Swapping side chains on a nanobody against a Streptomyces protein

The target is a DUF3846 domain-containing protein from Streptomyces: MPAAAFALILHPDASFRVIEWPRTGNTLSILYREIDCTSITVVDLSPEVSMWLDDEGILKNSPVNFPALQLYALTAPVHQTYHGTTVFTGGPDARGDTKGLTLDNCQALLKLVGIDVPTIPDPRTN

The starting nanobody, numbered sequentially along its chain: QVQLVESGGGLVQPGRSLRLSCAASGYTLSNGLTAWYRQAPGKQRELVASIFINDRTKYADSVKGRFTISRDNGKNTVYLQMNSLKPEDTAVYYCNVIGTDYWGQGTQVTVSS

In silico complex, binder last:
């Protein structure tokens, strides 16, 4: 079974990174670091996929994240824009901790917004 | 506890059709993002089609216009209707709930003359 040990970082300019997502521990500090914000919020694409972003992105005039908006639009009618760097993770586990995604999950999310990456490098091997 | 079972694969000639099924138990497919993937020998698994909670769909460019994903909530089953099959569609087809490690064992589709 592929490990669900990753998160997908998706930037407004459509650049991306795949990072390690620890099974337990200080995942909130990862989110603050990668999103570069002081107030974080989450938007669920499904019970199994969460999108994390700056709660104050609009107030700060951060750029619209069109790839993230495209992903949201596939799940629900758009009611607002999403701004700045976004991080995609799995949903909560039975303990309420945020799960990671597999590399296949990350590739699927990227492909859904037109970012075709044949092989996502495993960040643990670099 | 969660099981996904793919079926409907087979050996067919180019230009023919197949309908794949992904039946779930222990998970309600209408609550999640369900996708069909395929993996040809020696290649990485690739996303083929996705169906979202709101019934929107997305397709890989290579299958767009030929394949249709659908869901029957009463049967807790997601389908892939595969028309105008080509030899390059030959692969093992898997269903998955995006964001999870729930996978079926796959169903083989072979398109050859």
């Amino acid at each position: 079974m592929p490990a669900a040990a990753f998160a997908l970082i998706l930037h407004p300019d459509a650049s991306f990174r795949v990072i390690e997502w620890p099974r337990t521990g200080n995942t909130l500090s990862i989110l603050y670091r990668e999103i570069d914000c002081t107030s974080i919020t989450v938007v669920d694409l499904s019970p199994e996929v969460s999108m994390w972003l700056d709660d104050e992105g609009i107030l700060k005039n951060s750029p619209v994240n069109f790839p993230a908006l495209q992903l949201y639009a596939l799940t629900a009618p758009v009611h607002q824009t999403y701004h700045g760097t976004t991080v995609f993770t799995g949903g909560p586990d039975a303990r309420g901790d945020t799960k990671g995604l597999t590399l296949d999950n990350c590739q699927a999310l990227l492909k859904l917004v037109g970012i075709d990456v044949p092989t996502i490098p495993d960040p643990r091997t670099n | 506890q969660v099981q996904l079972v793919e079926s409907g694969g087979g050996l067919v000639q180019p230009g023919r059709s197949l309908r794949l099924s992904c039946a779930a138990s222990g998970y309600t497919l209408s609550n999640g993002l369900t996708a069909w993937y395929r993996q040809a020998p020696g290649k990485q698994r690739e996303l083929v089609a996705s169906i979202f909670i709101n019934d929107r769909t997305k397709y890989a460019d290579s299958v767009k216009g030929r394949f249709t994903i659908s869901r029957d909530n009463g049967k807790n089953t997601v389908y892939l209707q595969m028309n105008s099959l080509k030899p390059e569609d030959t692969a093992v087809y898997y269903c998955n709930v995006i964001g999870t490690d729930y996978w079926g064992q796959g169903t083989q589709v072979t398109v050859s003359s």

Every structure and binding effect described here is computed, not measured.

In the first trial, the binder's Asn31 grazes the target's Ser46 and Pro47, its Leu33 rests on Ser46, and its Asn54 lies against Thr75, hydrogen bonding to the backbone there and at Leu74. Which way does predicted binding move with N31I+L33H+N54F? Sharply downward, and no reliable pose emerges. Phenylalanine cannot make asparagine's side-chain hydrogen bonds, though any of the swaps could be responsible.

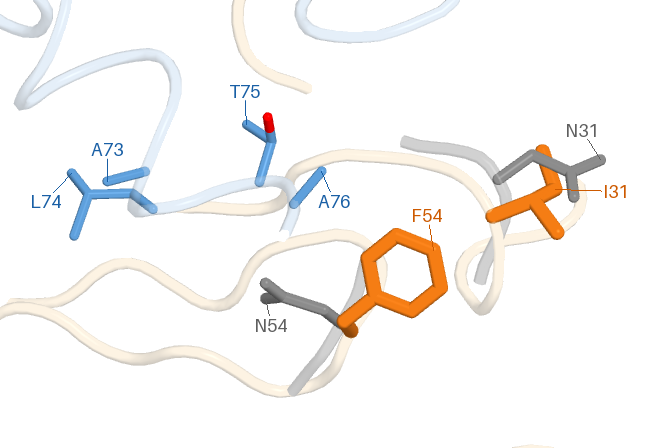
N54F and N31I, overlaid on the earlier pose near target Leu74 and Thr75, with old side chains gray, new ones orange and target residues blue. These views use one predicted model apiece and draw its polar contacts as dashes; the description keeps to bonds found in a majority of the models.

The binder's Asn96, in CDR3, only brushes the target's Asn105. If N54M+N96E were built, changing it along with the hydrogen-bonding Asn54, would it beat the starting design? Probably not; it is predicted to fall short. Glu96 gains a hydrogen bond to Asn105, but Met54 merely rests on the target's Thr75 and Pro77, and the binder's Trp103 leaves Asp104. Losing the bonds to the target's backbone may outweigh the gain.

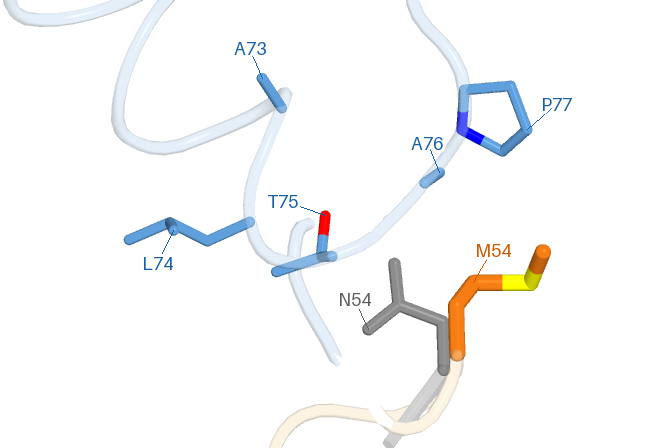
N54M beside target Leu74, Thr75 and Pro77.

The binder's Phe52 sits against the target's Leu74 and Leu112, while Asn31 makes only light contact. How should N31T+F52N rank against the current lead, still the starting design? Far below it in predicted binding, with no dependable pose. A small polar amide is probably a poor cover for two leucines, although Thr31 may contribute.

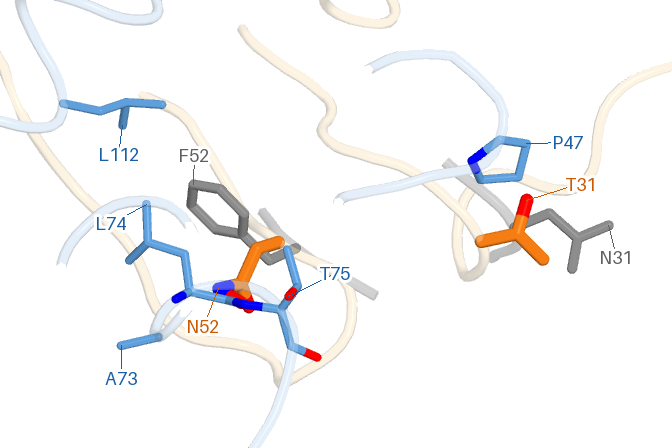
F52N and N31T near target Pro47, Leu74 and Leu112.

The binder's Phe52 and Asn54 both touch the target's Leu74, one by packing and one by hydrogen bonding. Should F52Y+N54P bind less or more avidly? Far less, by prediction, and its placement is uncertain. Tyrosine brings a hydroxyl to a greasy surface, while proline donates no hydrogen bond and constrains the loop; either could hurt.

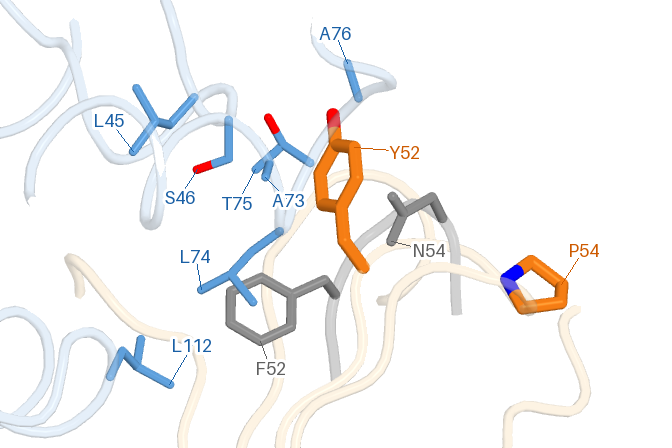
F52Y and N54P near target Leu74, Thr75 and Leu112.

The binder's Thr34 has no lasting contact, whereas Lys58 lies on the target's Leu74 and Leu112 and hydrogen bonds to the latter's backbone. Would binding be better or worse after T34V+K58E? Neither; it should be similar, and the lead stays. Val34 remains out of contact, Glu58 touches only Leu74, and the binder's Asn54 loses its bond to Leu74. That the charge can be reversed suggests the lysine contributes little.

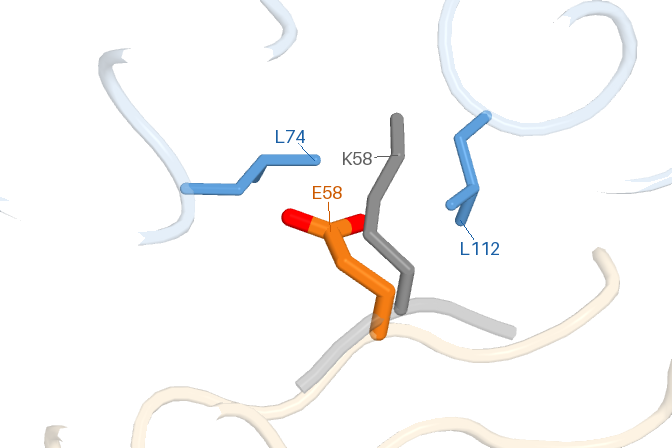
K58E beside target Leu74 and Leu112.

The binder's Thr100 leans on the target's Glu48, and Asn31 skims Ser46 and Pro47. True or false: N31G+T100P would boost affinity? False; predicted affinity goes down. Both new residues keep those contacts. Elsewhere the binder picks up the target's Pro118 and Thr102, and its Ile98 replaces Leu47 against Ala108. These shifts do not explain the decline.

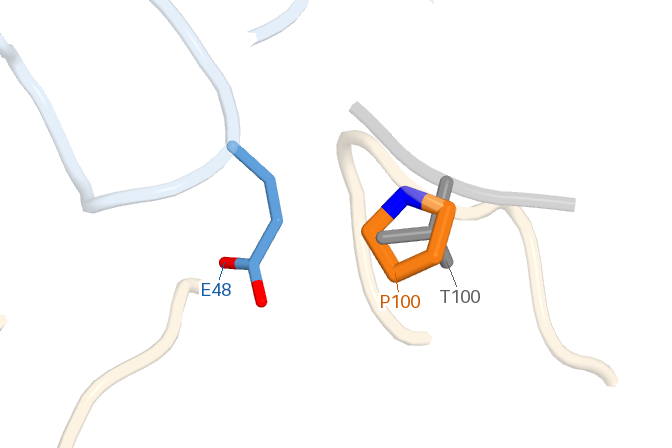
T100P beside target Glu48.

With the binder's Leu33 on the target's Ser46 and Thr100 on Glu48, where does L33R+T100S take predicted binding? Steeply down, leaving no trustworthy pose. Position 33 lies near several target leucines, where arginine's charge would plausibly be costly to bury, though this trial cannot separate the swaps.

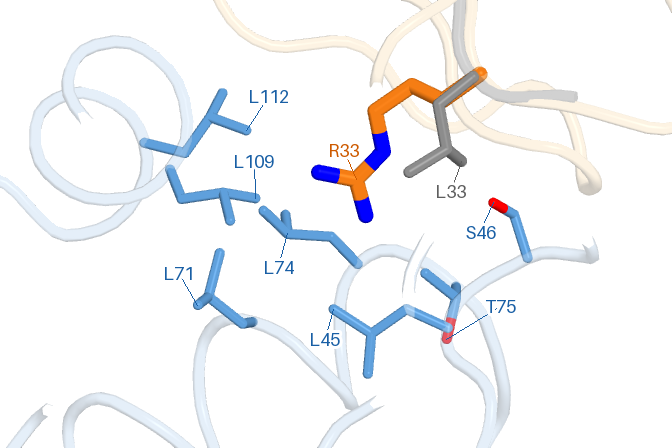
L33R, overlaid on the earlier pose, near target Leu45, Ser46 and Leu74.

The binder's Tyr27 packs against and hydrogen bonds to the target's Glu48. Arg56 bonds to the backbone of Ala73 and touches Leu74, and Lys58 spans Leu74 and Leu112. Would Y27Q+R56K+K58F, if made, outdo the current lead? Most likely, yes; it is predicted to bind better and becomes the lead. Gln27 hardly reaches Glu48, Lys56 keeps just the Ala73 bond, and Phe58 settles on the target's Lys111 and Leu112. The binder's Asn31 now packs against Pro47, and Thr100's backbone bonds to Asn105. A ring suits leucine and lysine's hydrocarbon stem, making Phe58 a plausible but unproven source of the gain.

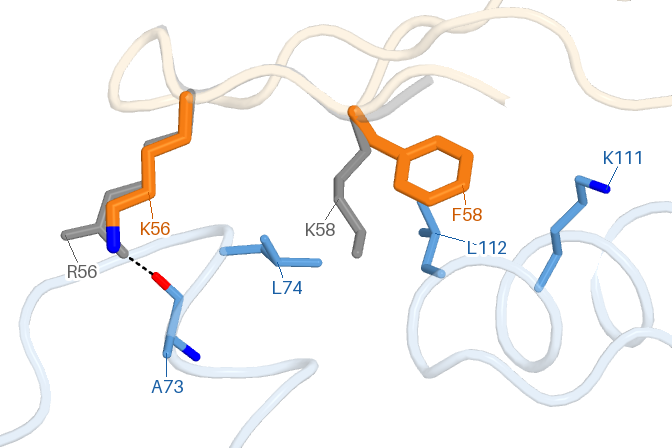
K58F and R56K beside target Ala73, Leu74, Lys111 and Leu112.

In this lead, the binder's Asn31 rests on the target's Pro47 and Gly32 just grazes Ser46. Where should N31V+G32F rank? Below the lead in modelled binding. Phe32 reaches Pro47 and Glu48, but Val31 makes only glancing contact. Every replacement of Asn31 so far has been in a losing variant, so the asparagine may matter, perhaps to loop shape.

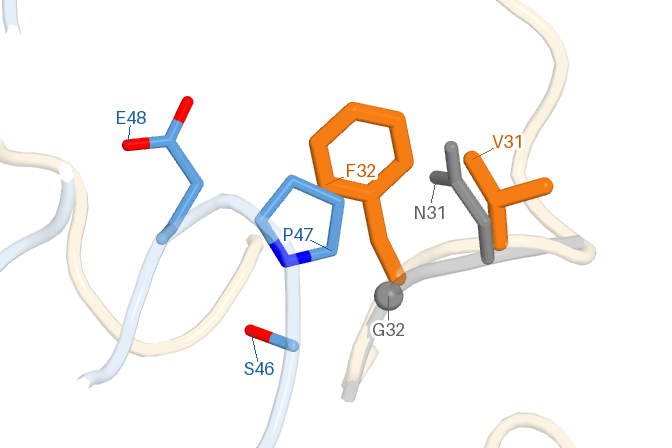
N31V and G32F beside target Ser46, Pro47 and Glu48.

Beside the binder's Gly32, with its faint touch on the target's Ser46, Leu33 now lies on Ser46 and Thr75. Is G32F+L33F expected to bind less or more avidly? More avidly, and both swaps are carried forward. Phe32 again covers Pro47 and Glu48, while Phe33 reaches the target's Leu45 and Leu74. The binder's Ile53 and Asn54 gain backbone-to-backbone hydrogen bonds with Leu74, although a few packing contacts lapse. Phe33 probably fills a hydrophobic patch and helps seat CDR2. Since Phe32 appears in both a loss and a gain, its own worth is unclear.

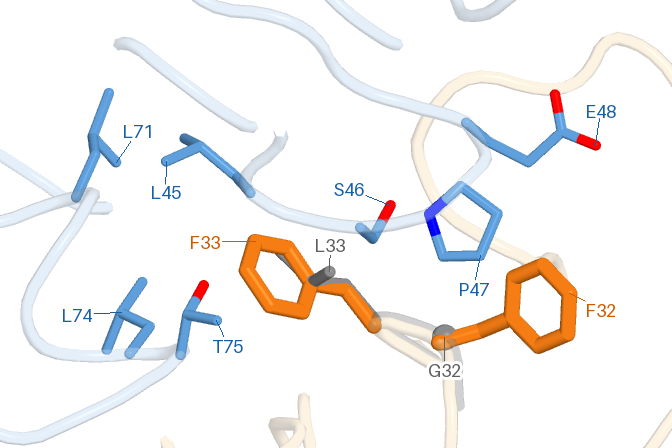
L33F and G32F beside target Leu45, Pro47, Glu48 and Leu74.

The binder's Phe52 covers the target's Leu74 and Leu112, and Phe58 covers Lys111 and Leu112. Better or worse after F52L+F58Y? Much worse, the prediction says. Both replacements keep the same partners, and some packing appears elsewhere, but the binder's Ile53 loses its backbone bond to Leu74. A smaller side chain or an added hydroxyl may disturb a close fit.

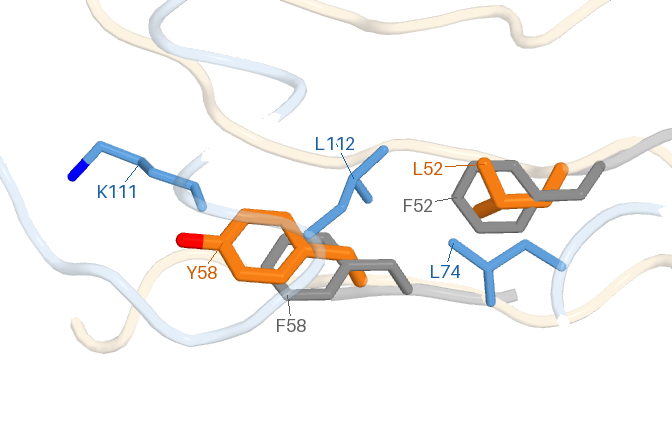
F58Y and F52L beside target Leu74, Lys111 and Leu112.

The binder's Asn96 brushes the target's Asn105, while Thr100 touches Glu48 and bonds through its backbone to Asn105. True or false: N96S+T100S would raise affinity? True; predicted affinity rises, and this becomes the current lead. Ser96 makes no steady contact, and Ser100 keeps only the backbone bond. The binder's Ile98 now packs against the target's Leu109, while its Arg45 gives up a salt bridge with Asp104. Smaller side chains may let CDR3 settle against the helix. Ser100's presence here also points to arginine as the trouble in L33R+T100S.

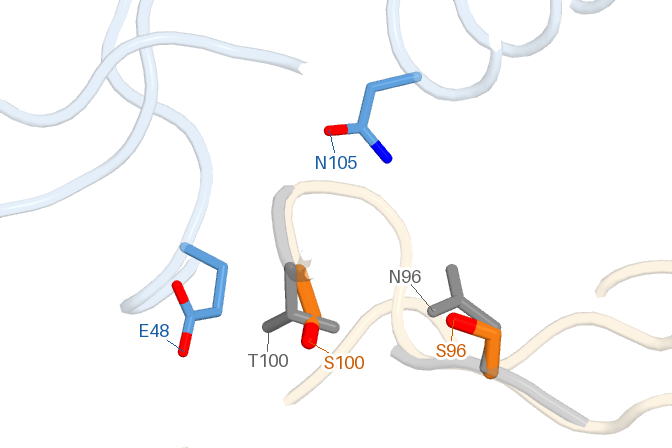
T100S and N96S near target Glu48 and Asn105.

The binder's Phe33 and Phe52 share the target's Leu74, also touching Leu45 and Leu112 respectively, and Ser100 bonds to Asn105. Which way does computed binding go with F33L+F52Y+S100D? A long way down. Leu33 touches only Thr75, Tyr52 keeps its leucines, and Asp100 retains the bond but sits near the target's negatively charged Glu48. Both backbone-to-backbone bonds with Leu74 vanish. Poorer packing and charge repulsion may both contribute.

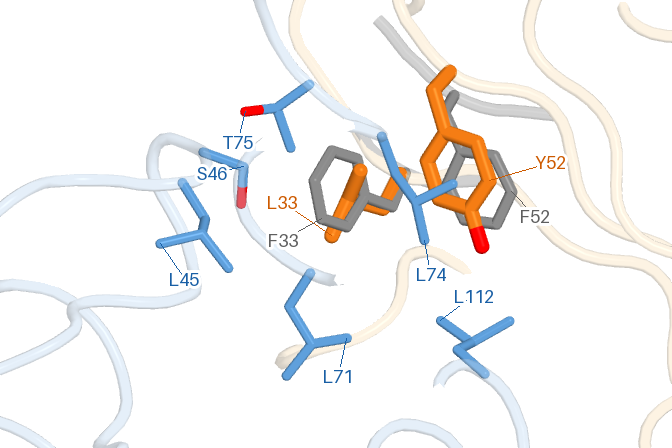
F33L and F52Y near target Leu45, Leu74, Thr75 and Leu112.

The binder's Asp101 rests on the target's Ala4, and Phe33 on Leu45 and Leu74. Would F33S+D101G, once built, beat the lead? Probably not; it is predicted to fall far short, without a credible pose. Serine would leave the leucines largely uncovered, and glycine may loosen CDR3.

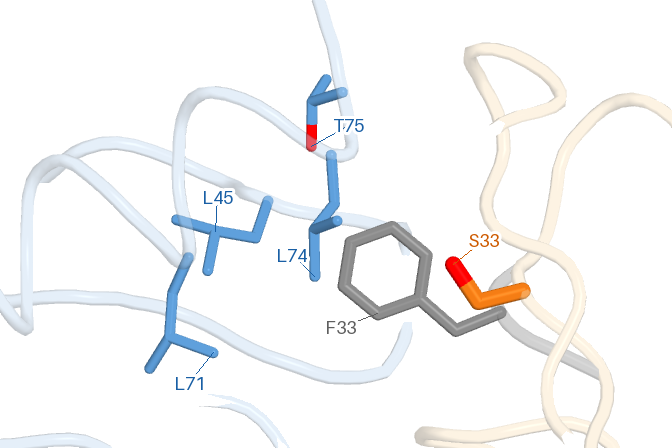
F33S, overlaid on the earlier pose, near target Leu45, Leu71 and Leu74.

The binder's Lys56 now scarcely meets the target's Ala73, while Phe58 lies across Lys111 and Leu112. How should K56I+F58E rank? Far below the lead in predicted binding. Ile56 only skims Ala73 and Leu74, and Glu58 keeps Leu112 alone. Glutamate was tolerated in place of lysine, so the likely cost here is losing the ring, though Ile56 may share the blame.

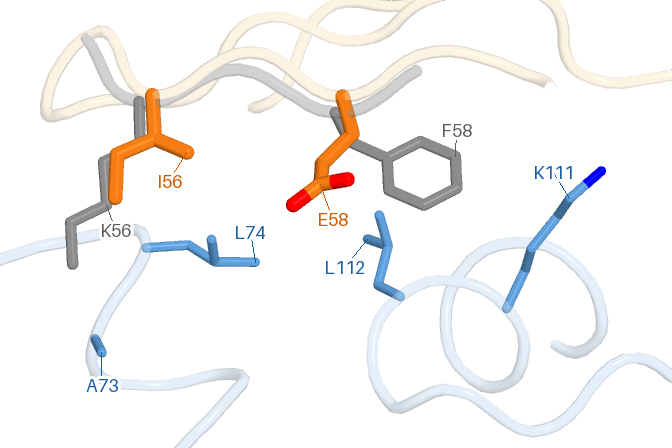
F58E and K56I near target Ala73, Leu74, Lys111 and Leu112.

Given the binder's Phe52 on the target's Leu74 and Leu112, and Asp101 on Ala4, should F52Y+D101R bind less or more avidly? Much less, according to the prediction, which finds no convincing pose. Every variant with Tyr52 has fared badly, suggesting its hydroxyl is unwelcome, although the charge reversal at 101 could matter too.

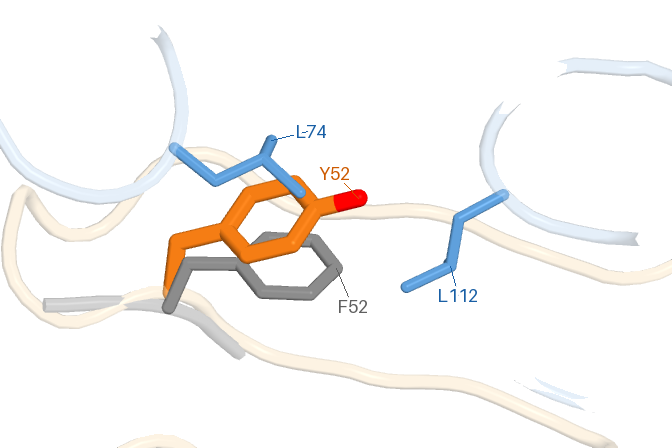
F52Y, overlaid on the earlier pose, beside target Leu74 and Leu112.

The binder's Phe32 touches the target's Pro47 and Glu48, Phe33 touches Leu45 and Leu74, and Ile98 touches Leu109. Would binding be better or worse after F32Y+F33Y+I98V? Far worse, apparently, with no secure pose predicted. A hydroxyl among the leucines, or a valine too short for Leu109, could explain it.

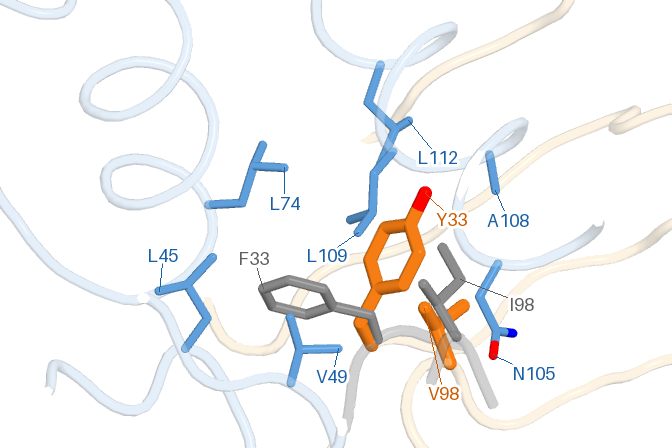
F33Y and I98V, overlaid on the earlier pose, near target Leu45, Leu74 and Leu109.

The best design therefore carries Y27Q+G32F+L33F+R56K+K58F+N96S+T100S. It is predicted to bind far better than the start, with a confidently modelled interface.

Its sequence is: QVQLVESGGGLVQPGRSLRLSCAASGQTLSNFFTAWYRQAPGKQRELVASIFINDKTFYADSVKGRFTISRDNGKNTVYLQMNSLKPEDTAVYYCSVIGSDYWGQGTQVTVSS

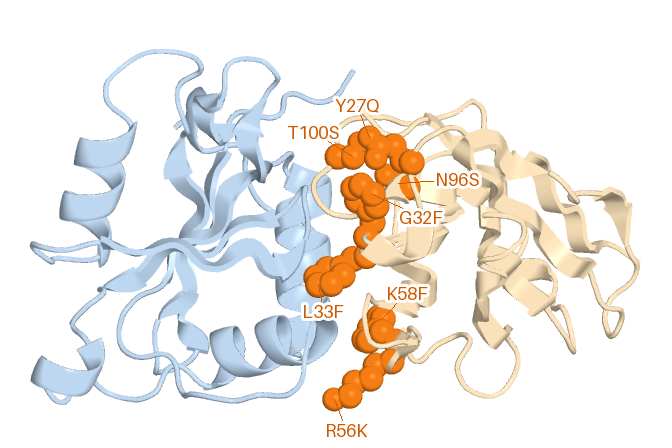
The final complex, with the target pale blue, the binder pale orange and side chains that differ from the start as orange spheres.

So what does this target want? The predictions favor phenylalanine at binder positions 33, 52 and 58, covering the target's Leu45, Leu74, Leu112 and the stem of Lys111. They favor keeping Ile53 and Asn54 hydrogen bonded to the backbone around the target's Leu74, and small serines at binder positions 96 and 100, with Ile98 on the target's Leu109. The binder's Phe32 fits over the target's Pro47 and Glu48, with Asn31 best left alone.

They argue against tyrosine or smaller side chains at the three central phenylalanines, charge at 33, nonpolar replacements for Asn54, and an acid at 100 near the target's Glu48. Since every swap was tried in company, these preferences remain inferences from the pattern across trials.